The site on this bacterial TfoX/Sxy family protein poses a mixed chemical problem. Its largely helical surface sets small alanines and glycines beside aromatic and charged side chains, so an antibody Fv must bury nonpolar patches while accommodating nearby charges. All structures and outcomes here came from structure prediction, with nothing measured in the lab.

Target: MPYNEALAEKVRRALAGTEGLTEKKMFGGVAFLVDGAMCVGVDKDDLIVRCAKEETDALLAQEGVREFDLYGGRPMKGWLLLGPEATGTAAGFTAWIDFARGQALRPQKSAGRRPKTP

Starting Fv, numbered sequentially along each chain: VH: EVQLVESGGGLVQPGGSLRLSCAASGFTYIIPPMHWVRQAPGKGLEWVASIGYYAGFAYYADSVKGRFTISADTSKNTAYLQMNSLRAEDTAVYYCARANIKKGSLYWGQGTLVTVSS VL: DIQMTQSPSSLSASVGDRVTITCRASQSTDNDVAWYQQKPGKAPKLLIYSDDTLQSGVPSRFSGSRSGTDFTLTISSLQPEDFATYYCQQHEDGSITFGQGTKVEIK

Here is the predicted structure of the unmutated complex.
């Protein structure tokens, strides 16, 4: 499944200059990592971001935020799927990129597991 | 109903300091960033500073870098602007604003006047 | 950094006139533009968001459009309450950019 190349380019530009940034192709998508920690994933037209497991339910109440599930259908706490309603404006895109960068810089105590190839 | 209420404006001498507060209410989400925007008498709108929610990522206009510090207390849904080394050209109405990430627009407070004069 | 150059800086018009205000971005972007109306002593009021979407409660005589790096606010038939200053606004990475403003005055 190809990912939206234009969306991935937006993420790449937004994260440019971030120390420790790397890219890795995954699941027919692309992952952007900061010092090896997952920051933002791009899958189709959605972004994948980490959050603290205990914050997942509160963040799911945000507009355009959905449960991220690994193939096999189980939702994963500590991970969020962000659709166009969340990231379709520059304000929303920038806010969620900043959130994701903040999560990648936090200690890993409450970090969710990295998404796996289906 | 969303509200933004600024406080802390007043008269201060050049070289002085002042701390502005912006209390937000009626917002159900913590992701949208907070901004300070100022308007000098008879002039246009000028962005001053922004703060994202996690890790305190802060952004500043060149005209205020090194003198102003934006901060937030997310538990109180409040943003602050610490203004040091104030100059006459900092005289303005200071608006608190918050991103409407769905629309890509801003919610506005009513402003607080800062006058920097001998 | 993207700059928004707004024109004209001021204009004089009569009730019933068609008024057009333009913002030009210094670089091509995918970023959306919002338009605000501001009257003296008041905070800006949202008119248009996402380039061309009318805010709820705003009269249909207001419209927005985009062509490349040019963003336009149009008032199809100016009314007495439309004499104000207008600003375009764009979000950037971490910041906000405003046009310089257009003052619309009664002639």
């Amino acid at each position: 499944m190809p990912y939206n190349e234009a969306l991935a380019e937006k993420v790449r530009r937004a994260l440019a200059g971030t120390e420790g940034l790397t890219e890795k192709k995954m699941f027919g998508g692309v992952a952007f990592l900061v010092d090896g920690a997952m920051c933002v994933g791009v899958d189709k037209d959605d972004l994948i971001v980490r959050c603290a497991k205990e914050e997942t339910d509160a963040l799911l109440a945000q507009e355009g935020v959905r449960e991220f599930d690994l193939y096999g259908g189980r939702p994963m706490k500590g991970w969020l799927l962000l659709g166009p309603e969340a990231t379709g404006t520059a304000a929303g895109f920038t806010a969620w990129i900043d959130f994701a960068r903040g999560q990648a810089l936090r200690p890993q105590k409450s970090a969710g597991r990295r998404p796996k190839t289906p | 109903e969303v509200q933004l209420v600024e406080s802390g404006g007043g008269l201060v001498q050049p070289g002085g300091s002042l701390r502005l507060s912006c209390a937000a209410s009626g917002f159900t989400y913590i992701i949208p960033p907070m901004h300070w925007v100022r308007q000098a008498p008879g002039k246009g709108l000028e962005w001053v500073a922004s703060i994202g929610y996690y890790a305190g990522f802060a952004y500043y206009a060149d005209s205020v870098k090194g003198r102003f510090t934006i901060s937030a207390d997310t538990s109180k849904n409040t943003a602050y602007l610490q203004m040091n080394s104030l100059r006459a050209e900092d005289t303005a109405v200071y608006y608190c604003a918050r991103a409407n990430i769905k629309k890509g627009s801003l919610y506005w407070g009513q402003g607080t006047l800062v006058t920097v004069s001998s | 950094d993207i700059q928004m150059t707004q024109s004209p800086s001021s204009l004089s018009a009569s009730v019933g006139d068609r008024v057009t205000i333009t913002c030009r971005a210094s670089q091509s972007t995918d970023n959306d533009v919002a338009w605000y109306q501001q009257k003296p002593g008041k905070a800006p009021k949202l008119l248009i968001y996402s380039d061309d979407t009318l805010q709820s409660g705003v009269p249909s005589r207001f419209s927005g459009s985009r062509s490349g790096t040019d963003f336009t606010l149009t008032i199809s038939s100016l009314q007495p309450e439309d004499f104000a200053t207008y600003y375009c606004q764009q979000h950037e990475d971490g910041s906000i950019t405003f046009g310089q403003g257009t003052k619309v005055e009664i002639k």

## Mutant 1

The first changes were heavy-chain Tyr54Asp/Asn100Tyr. Tyr54 had hydrogen-bonded to target Glu55 and lain against Phe99, while Asn100 only grazed Ala91. The mutant's predicted binding fell far below the starting design's. No reliable pose emerged; an aspartate near Glu55 or crowding at position 100 could have been responsible.

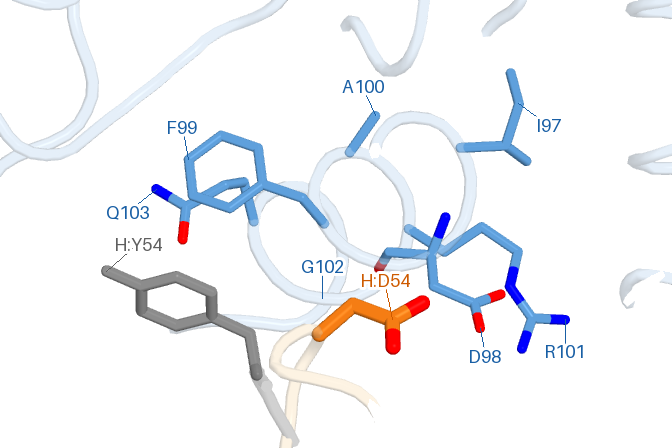
Heavy-chain Tyr54Asp overlaid on the earlier pose near target Asp98 and Phe99, with the old side chain gray, the new orange and the target blue. Each close-up shows one of several predicted models, with close polar atoms joined by dashes; a bond that most other predictions lack is treated as absent in the text.

## Mutant 2

Heavy-chain Ile31Val came with light-chain Asp93Trp. Ile31 had touched target Leu59, Ala95, Trp96 and Phe99, and Asp93 had sat near the like-charged Asp98. The model suggested enhanced recognition, and both changes were kept. Val31 retained most of its hydrophobic patch, while Trp93 covered target Ala14, Thr94 and Ile97. Exchanging repulsion for packing plausibly helped, though neither change was tested alone.

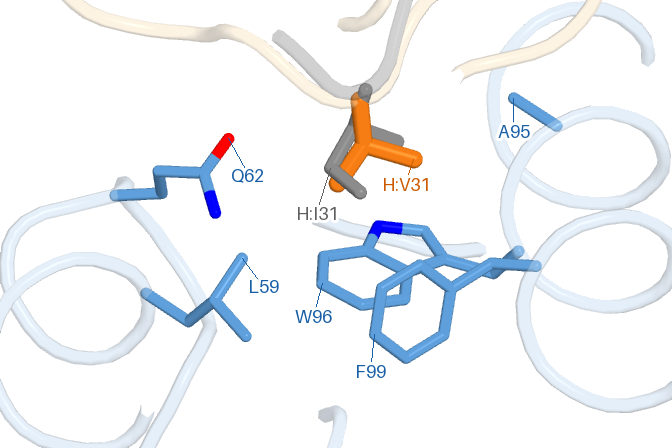
Heavy-chain Ile31Val beside target Ala95, Trp96 and Phe99.

## Mutant 3

Heavy-chain Phe57Tyr/Ile101Thr/Lys102Ser altered contacts with target Arg101, Gly102 and Leu105 (Phe57), packing on Ala86, Ala91 and Gly92 (Ile101), and a salt bridge to Glu63 (Lys102). Relative to the best design so far, the predicted association weakened. Gly102, Leu105 and Ala86 lost these partners and the salt bridge vanished, leaving several possible causes.

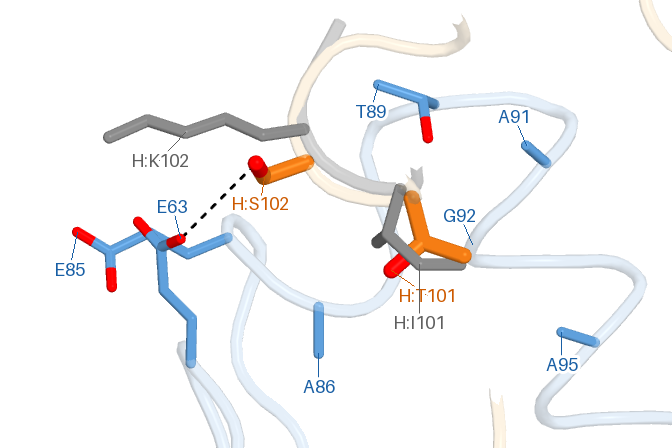
Heavy-chain Ile101Thr/Lys102Ser near target Glu63, Thr89 and Ala91.

## Mutant 4

Heavy-chain Ala99Gln/Ile101Leu replaced an alanine that skimmed target Ala91 and the isoleucine beside Ala86. This binder underperformed the best design so far in the model. Gln99 pressed against Ala91, and Leu101 traded Ala86 for Ala95. Heavy-chain Tyr29 also lost its hydrogen bond to the target's Glu63 backbone, so the added packing may have disturbed the fit elsewhere.

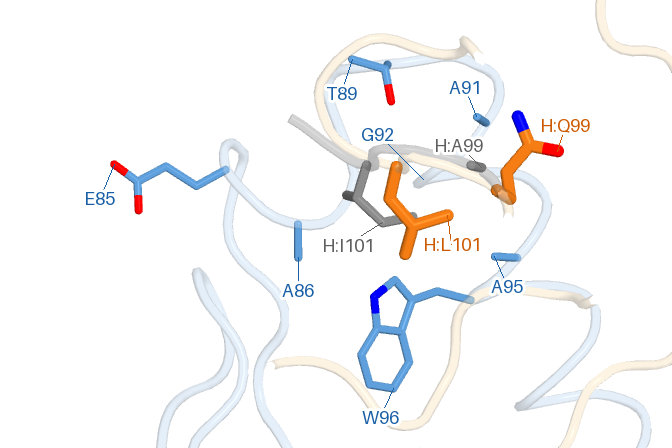
Heavy-chain Ala99Gln/Ile101Leu near target Ala86, Ala91 and Ala95.

## Mutant 5

Heavy-chain Tyr54Phe/Ile101Thr removed the hydroxyl that bonded to target Glu55 and again shortened the residue beside Ala86. A loss in affinity was predicted. Phe54 stayed on Phe99 but left Glu55, which heavy-chain Tyr53 picked up. Thr101 again missed Ala86; every replacement of Ile101 had lost that contact, hinting that its shape mattered.

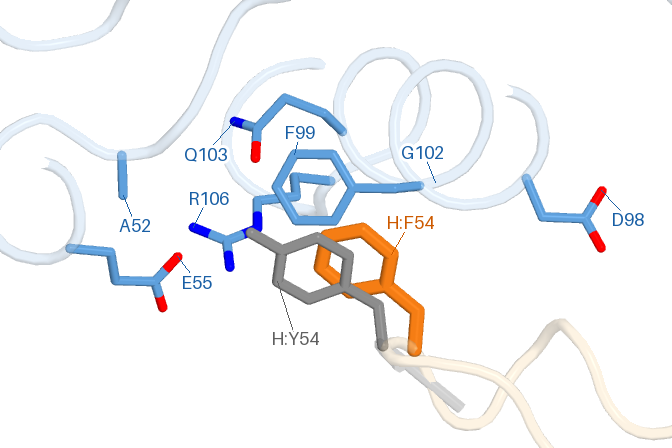
Heavy-chain Tyr54Phe near target Glu55, Phe99 and Arg106.

## Mutant 6

Heavy-chain Tyr29Glu was paired with light-chain Glu92Met. Tyr29 had contacted target Gln62, Glu63 and Trp96, whereas Glu92 merely brushed Thr94. With these introduced, binding was expected to improve, and the pair was carried forward. Glu29 touched only Gln62, and Met92 remained peripheral. The pose shifted, bringing heavy-chain Ile30 onto Trp96 and Pro33 onto Ala95, which may explain more than either new side chain's contacts.

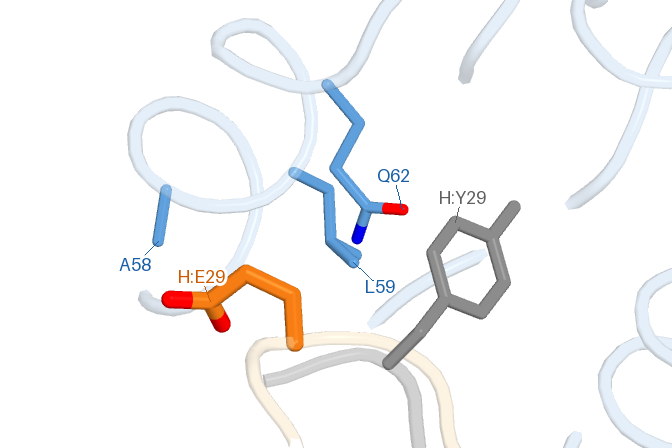
Heavy-chain Tyr29Glu near target Leu59 and Gln62, with the old binder overlaid on the new pose.

## Mutant 7

Next came heavy-chain Glu29Gln/Tyr54Leu/Asn100Gly. Glu29 had rested on target Gln62, Tyr54 now lay against Asp98 and Phe99, and Asn100 still grazed Ala91. Computed binding fell far short of the best design so far. Without a dependable pose, lost aromatic packing or a glycine-loosened CDR-H3 were only guesses.

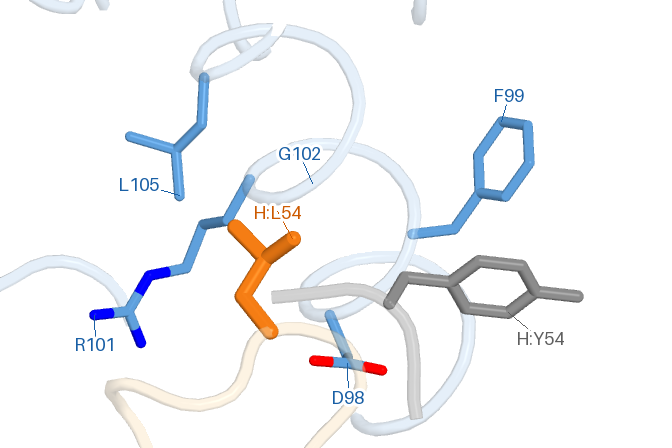
Heavy-chain Tyr54Leu overlaid on the earlier pose near target Asp98 and Phe99.

## Mutant 8

Heavy-chain Tyr54Met changed the same ring, alongside light-chain Asp30Tyr at a position with no consistent contact. The model indicated poorer recognition. Met54 met target Glu55 and Tyr30 reached Lys10, but the binder shifted, losing its contacts from heavy-chain Ile30 to Trp96 and Pro33 to Ala95. The new contacts apparently did not compensate.

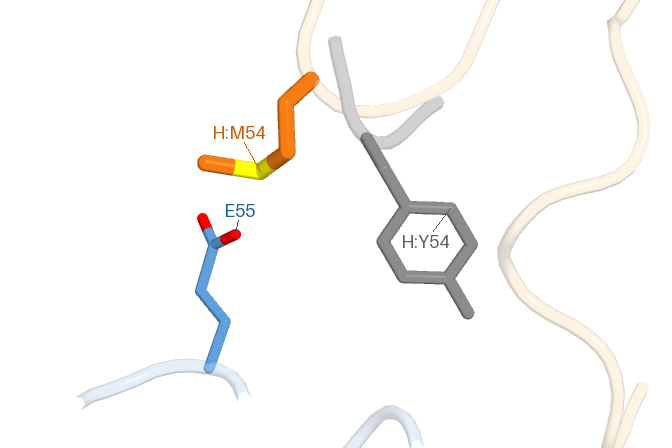
Heavy-chain Tyr54Met beside target Glu55, with the old binder overlaid on the new pose.

## Mutant 9

Heavy-chain Tyr54Lys/Gly104Asn replaced that tyrosine and a glycine at the fringe of target Thr89 and Ala91. The predicted association was essentially unaltered, and neither change was retained. The shifted pose lost the same packing as mutant 8, but Lys54 formed a salt bridge with Glu55 and Asn104 bonded to Ala91's backbone. These polar links may have offset the loss.

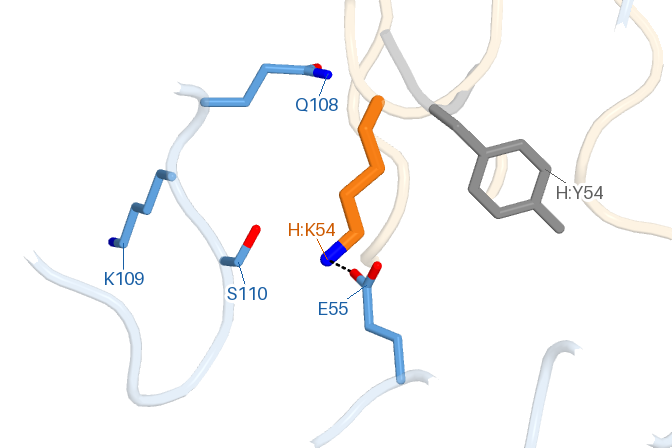
Heavy-chain Tyr54Lys beside target Glu55, with the old binder overlaid on the new pose.

## Mutant 10

Heavy-chain Ala55His accompanied light-chain Trp93Gln. Ala55 had touched target Arg101 and bonded through its backbone to Asp98; Trp93 had covered Ala14, Thr94 and Ile97. In the model this binder matched the best design so far, which stayed in place. His55 hydrogen-bonded to Asp98, and Gln93 covered the same patch, suggesting that an aromatic ring was not essential there.

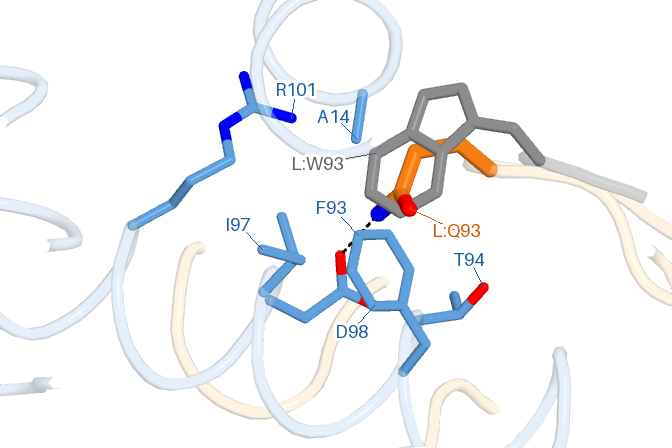
Light-chain Trp93Gln against target Ala14, Thr94 and Ile97.

## Mutant 11

In heavy-chain Glu29Ile/Pro32Lys/Tyr54Ser, the outgoing residues had touched target Gln62, grazed Ala95, and lain on Asp98 and Phe99, respectively. Lower affinity was predicted. Ile29 made no lasting contact, Lys32 bonded to Gln62, and Ser54 kept only Phe99. The pose moved and backbone bonds from CDR-H2 to Asp98 disappeared, a plausible cost.

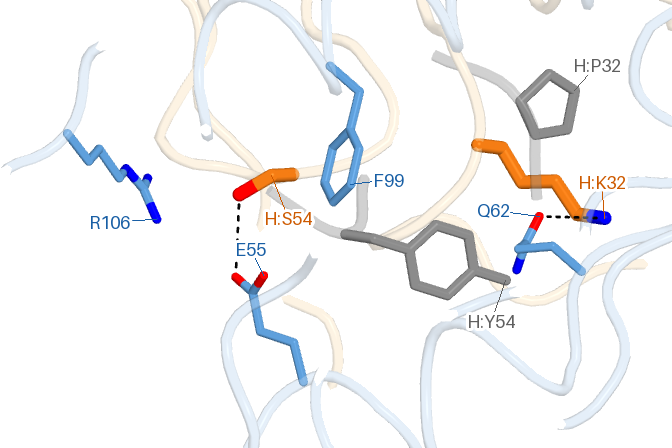
Heavy-chain Pro32Lys/Tyr54Ser near target Gln62 and Phe99, with the old binder overlaid on the new pose.

## Mutant 12

Heavy-chain Ile30Tyr and light-chain His91Tyr enlarged residues lying, respectively, against target Gln62, Ala95, Trp96 and Phe99, and against Ala90 and Ala91. Binding was expected to weaken sharply. Both tyrosines kept those partners, and Tyr30 even bonded to Ala95's backbone. Light-chain Trp93 lost its bond to Ala14, but the contacts hardly explained so large a drop.

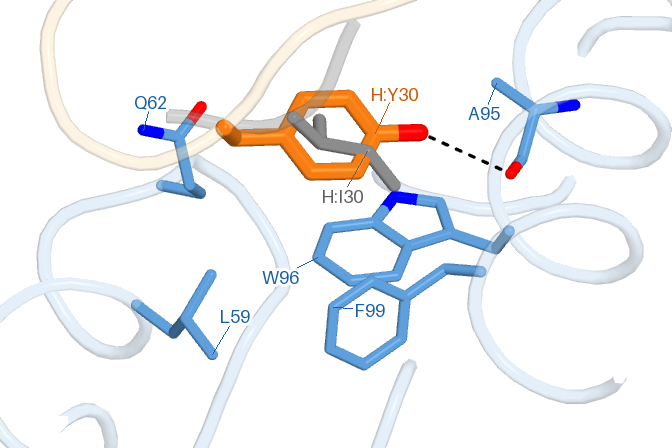
Heavy-chain Ile30Tyr among target Gln62, Ala95, Trp96 and Phe99.

## Mutant 13

Heavy-chain Pro33His/Ala55Lys/Gly104Asp altered residues that had sat on target Ala95, met Asp98 and Arg101, and skimmed Thr89 and Ala91, respectively. Predicted binding surpassed the best design so far, and all three were adopted. In a shifted pose, His33 hydrogen-bonded to Asp98, Lys55 formed a salt bridge with target Glu55, and Asp104 bonded to the backbone of Ala90 and Ala91. Each looked complementary, the carboxylate presumably accepting bonds from exposed amides at a helix start, but the credit could not be divided.

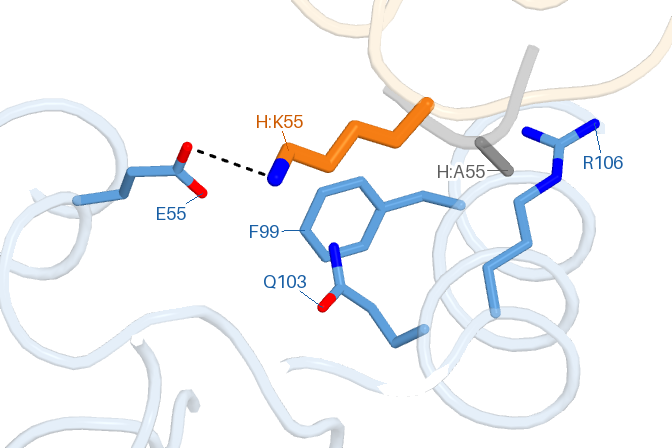
Heavy-chain Ala55Lys near target Glu55 and Phe99, with the old binder overlaid on the new pose.

## Mutant 14

Heavy-chain Lys55Ile/Asp104Leu put hydrophobic residues in place of the partners of target Glu55 and the Ala90–Ala91 backbone. The model suggested severely hindered recognition. It found no convincing pose, probably because neither replacement could supply those polar interactions.

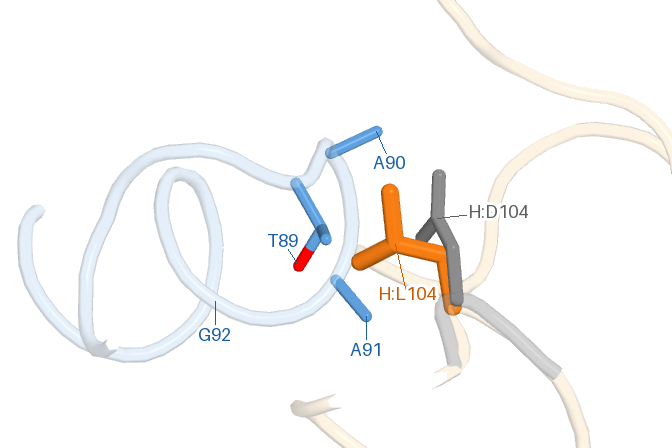
Heavy-chain Asp104Leu overlaid on the earlier pose near target Thr89, Ala90 and Ala91.

## Mutant 15

Heavy-chain Tyr54Phe/Asn100Ser removed the hydroxyl again bonded to target Glu55 and trimmed the residue grazing Ala91. The computed association stayed about level, and the changes were not kept. Phe54 still lay against Glu55 and Phe99, and Ser100 remained marginal. The hydroxyl seemed dispensable here, perhaps because heavy-chain Lys55 also engaged Glu55.

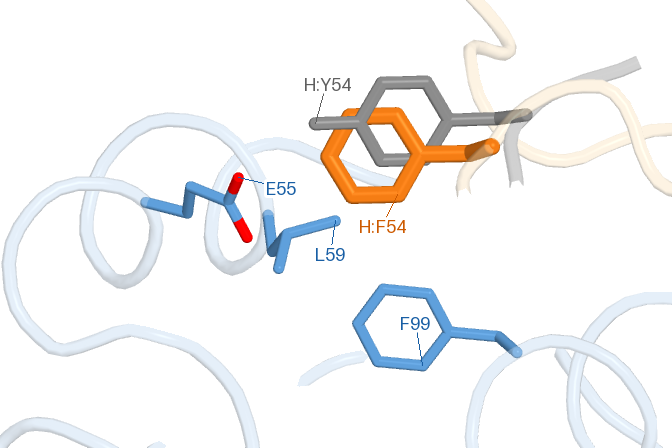
Heavy-chain Tyr54Phe beside target Glu55 and Phe99.

## Mutant 16

Heavy-chain Ile30Thr/Tyr54Arg/Phe57Leu replaced residues covering, respectively, target Leu59, Glu55 and Phe99, and Arg101, Gly102, Leu105 and Arg106. This binder greatly underperformed the best design so far in the prediction. Thr30 left Leu59, Leu57 kept only a backbone bond to Asp98, and Arg54 took over heavy-chain Lys55's salt bridge to Glu55. Much packing was lost with no additional bridge, the likely problem.

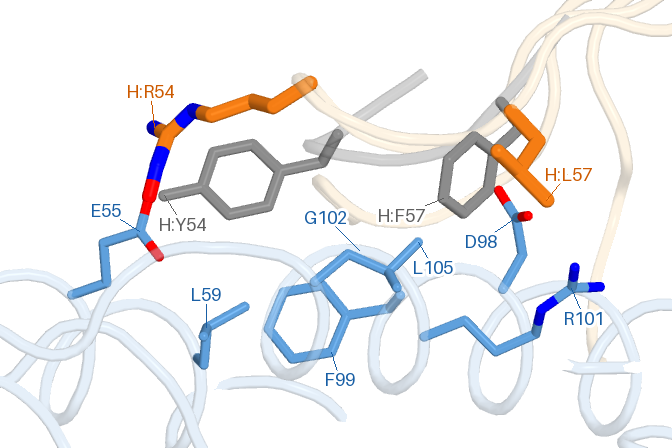
Heavy-chain Tyr54Arg/Phe57Leu near target Glu55, Phe99 and Leu105.

## Mutant 17

Heavy-chain Ile30Ser/Asp104Glu shrank the residue on target Leu59 and lengthened the one bonded to Ala90 and Ala91. Affinity was predicted to decline. Glu104 preserved those bonds, but Ser30 lost Leu59, and heavy-chain Lys55's salt bridge disappeared. Either reduced packing or displacement by the longer acid could account for it.

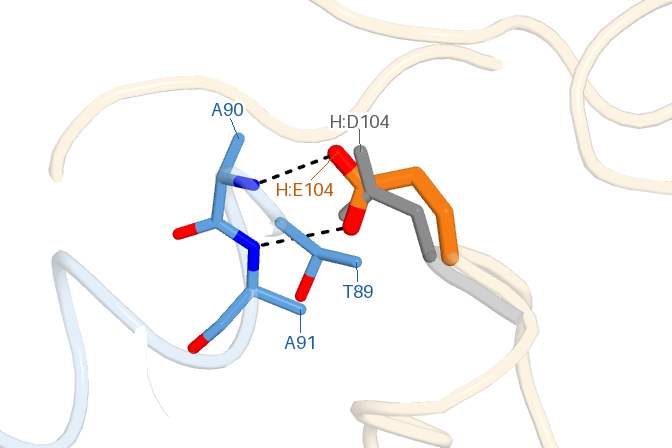
Heavy-chain Asp104Glu beside target Thr89, Ala90 and Ala91.

## The resulting design

Mutant 13 was the best overall, with a confidently modelled interface and predicted binding far better than the start's. It carried heavy-chain Tyr29Glu/Ile31Val/Pro33His/Ala55Lys/Gly104Asp and light-chain Glu92Met/Asp93Trp.

Final sequence: VH: EVQLVESGGGLVQPGGSLRLSCAASGFTEIVPHMHWVRQAPGKGLEWVASIGYYKGFAYYADSVKGRFTISADTSKNTAYLQMNSLRAEDTAVYYCARANIKKDSLYWGQGTLVTVSS VL: DIQMTQSPSSLSASVGDRVTITCRASQSTDNDVAWYQQKPGKAPKLLIYSDDTLQSGVPSRFSGSRSGTDFTLTISSLQPEDFATYYCQQHMWGSITFGQGTKVEIK

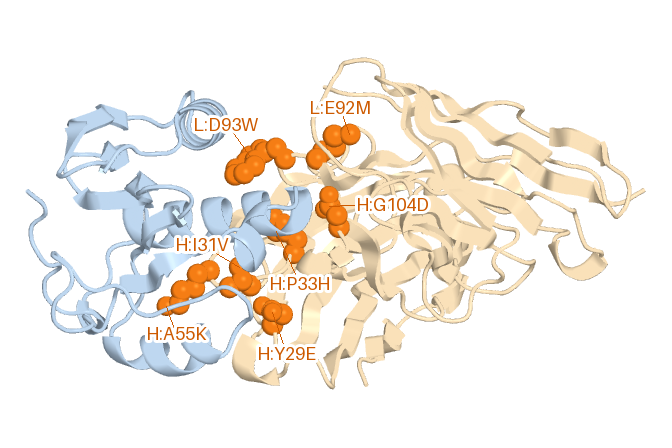
The final complex, with the target pale blue, the binder pale orange and side chains differing from the start as orange spheres.

## What the target wants

The predictions favored nonpolar packing secured by well-placed polar groups. On the heavy chain, that meant aliphatic residues at 30 and 31 against target Leu59, Ala95, Trp96 and Phe99, phenylalanine at 57 over Gly102 and Leu105, and isoleucine at 101 on Ala91 and Gly92. Tyrosine or phenylalanine suited position 54, although lysine was tolerated in one combination. Light-chain 93 accepted tryptophan or glutamine over target Ala14, Thr94 and Ile97.

The favored polar partners were heavy-chain His33 and Tyr59 for target Asp98, lysines at 55 and 102 for target Glu55 and Glu63, and Asp104 for the Ala90–Ala91 backbone.

The predictions argued against acids at heavy-chain 54 or light-chain 93, hydrophobic replacements at heavy-chain 55 and 104 together, and swapping out heavy-chain Ile30, Phe57 or Ile101. Because every mutant combined changes, these preferences remain inferences.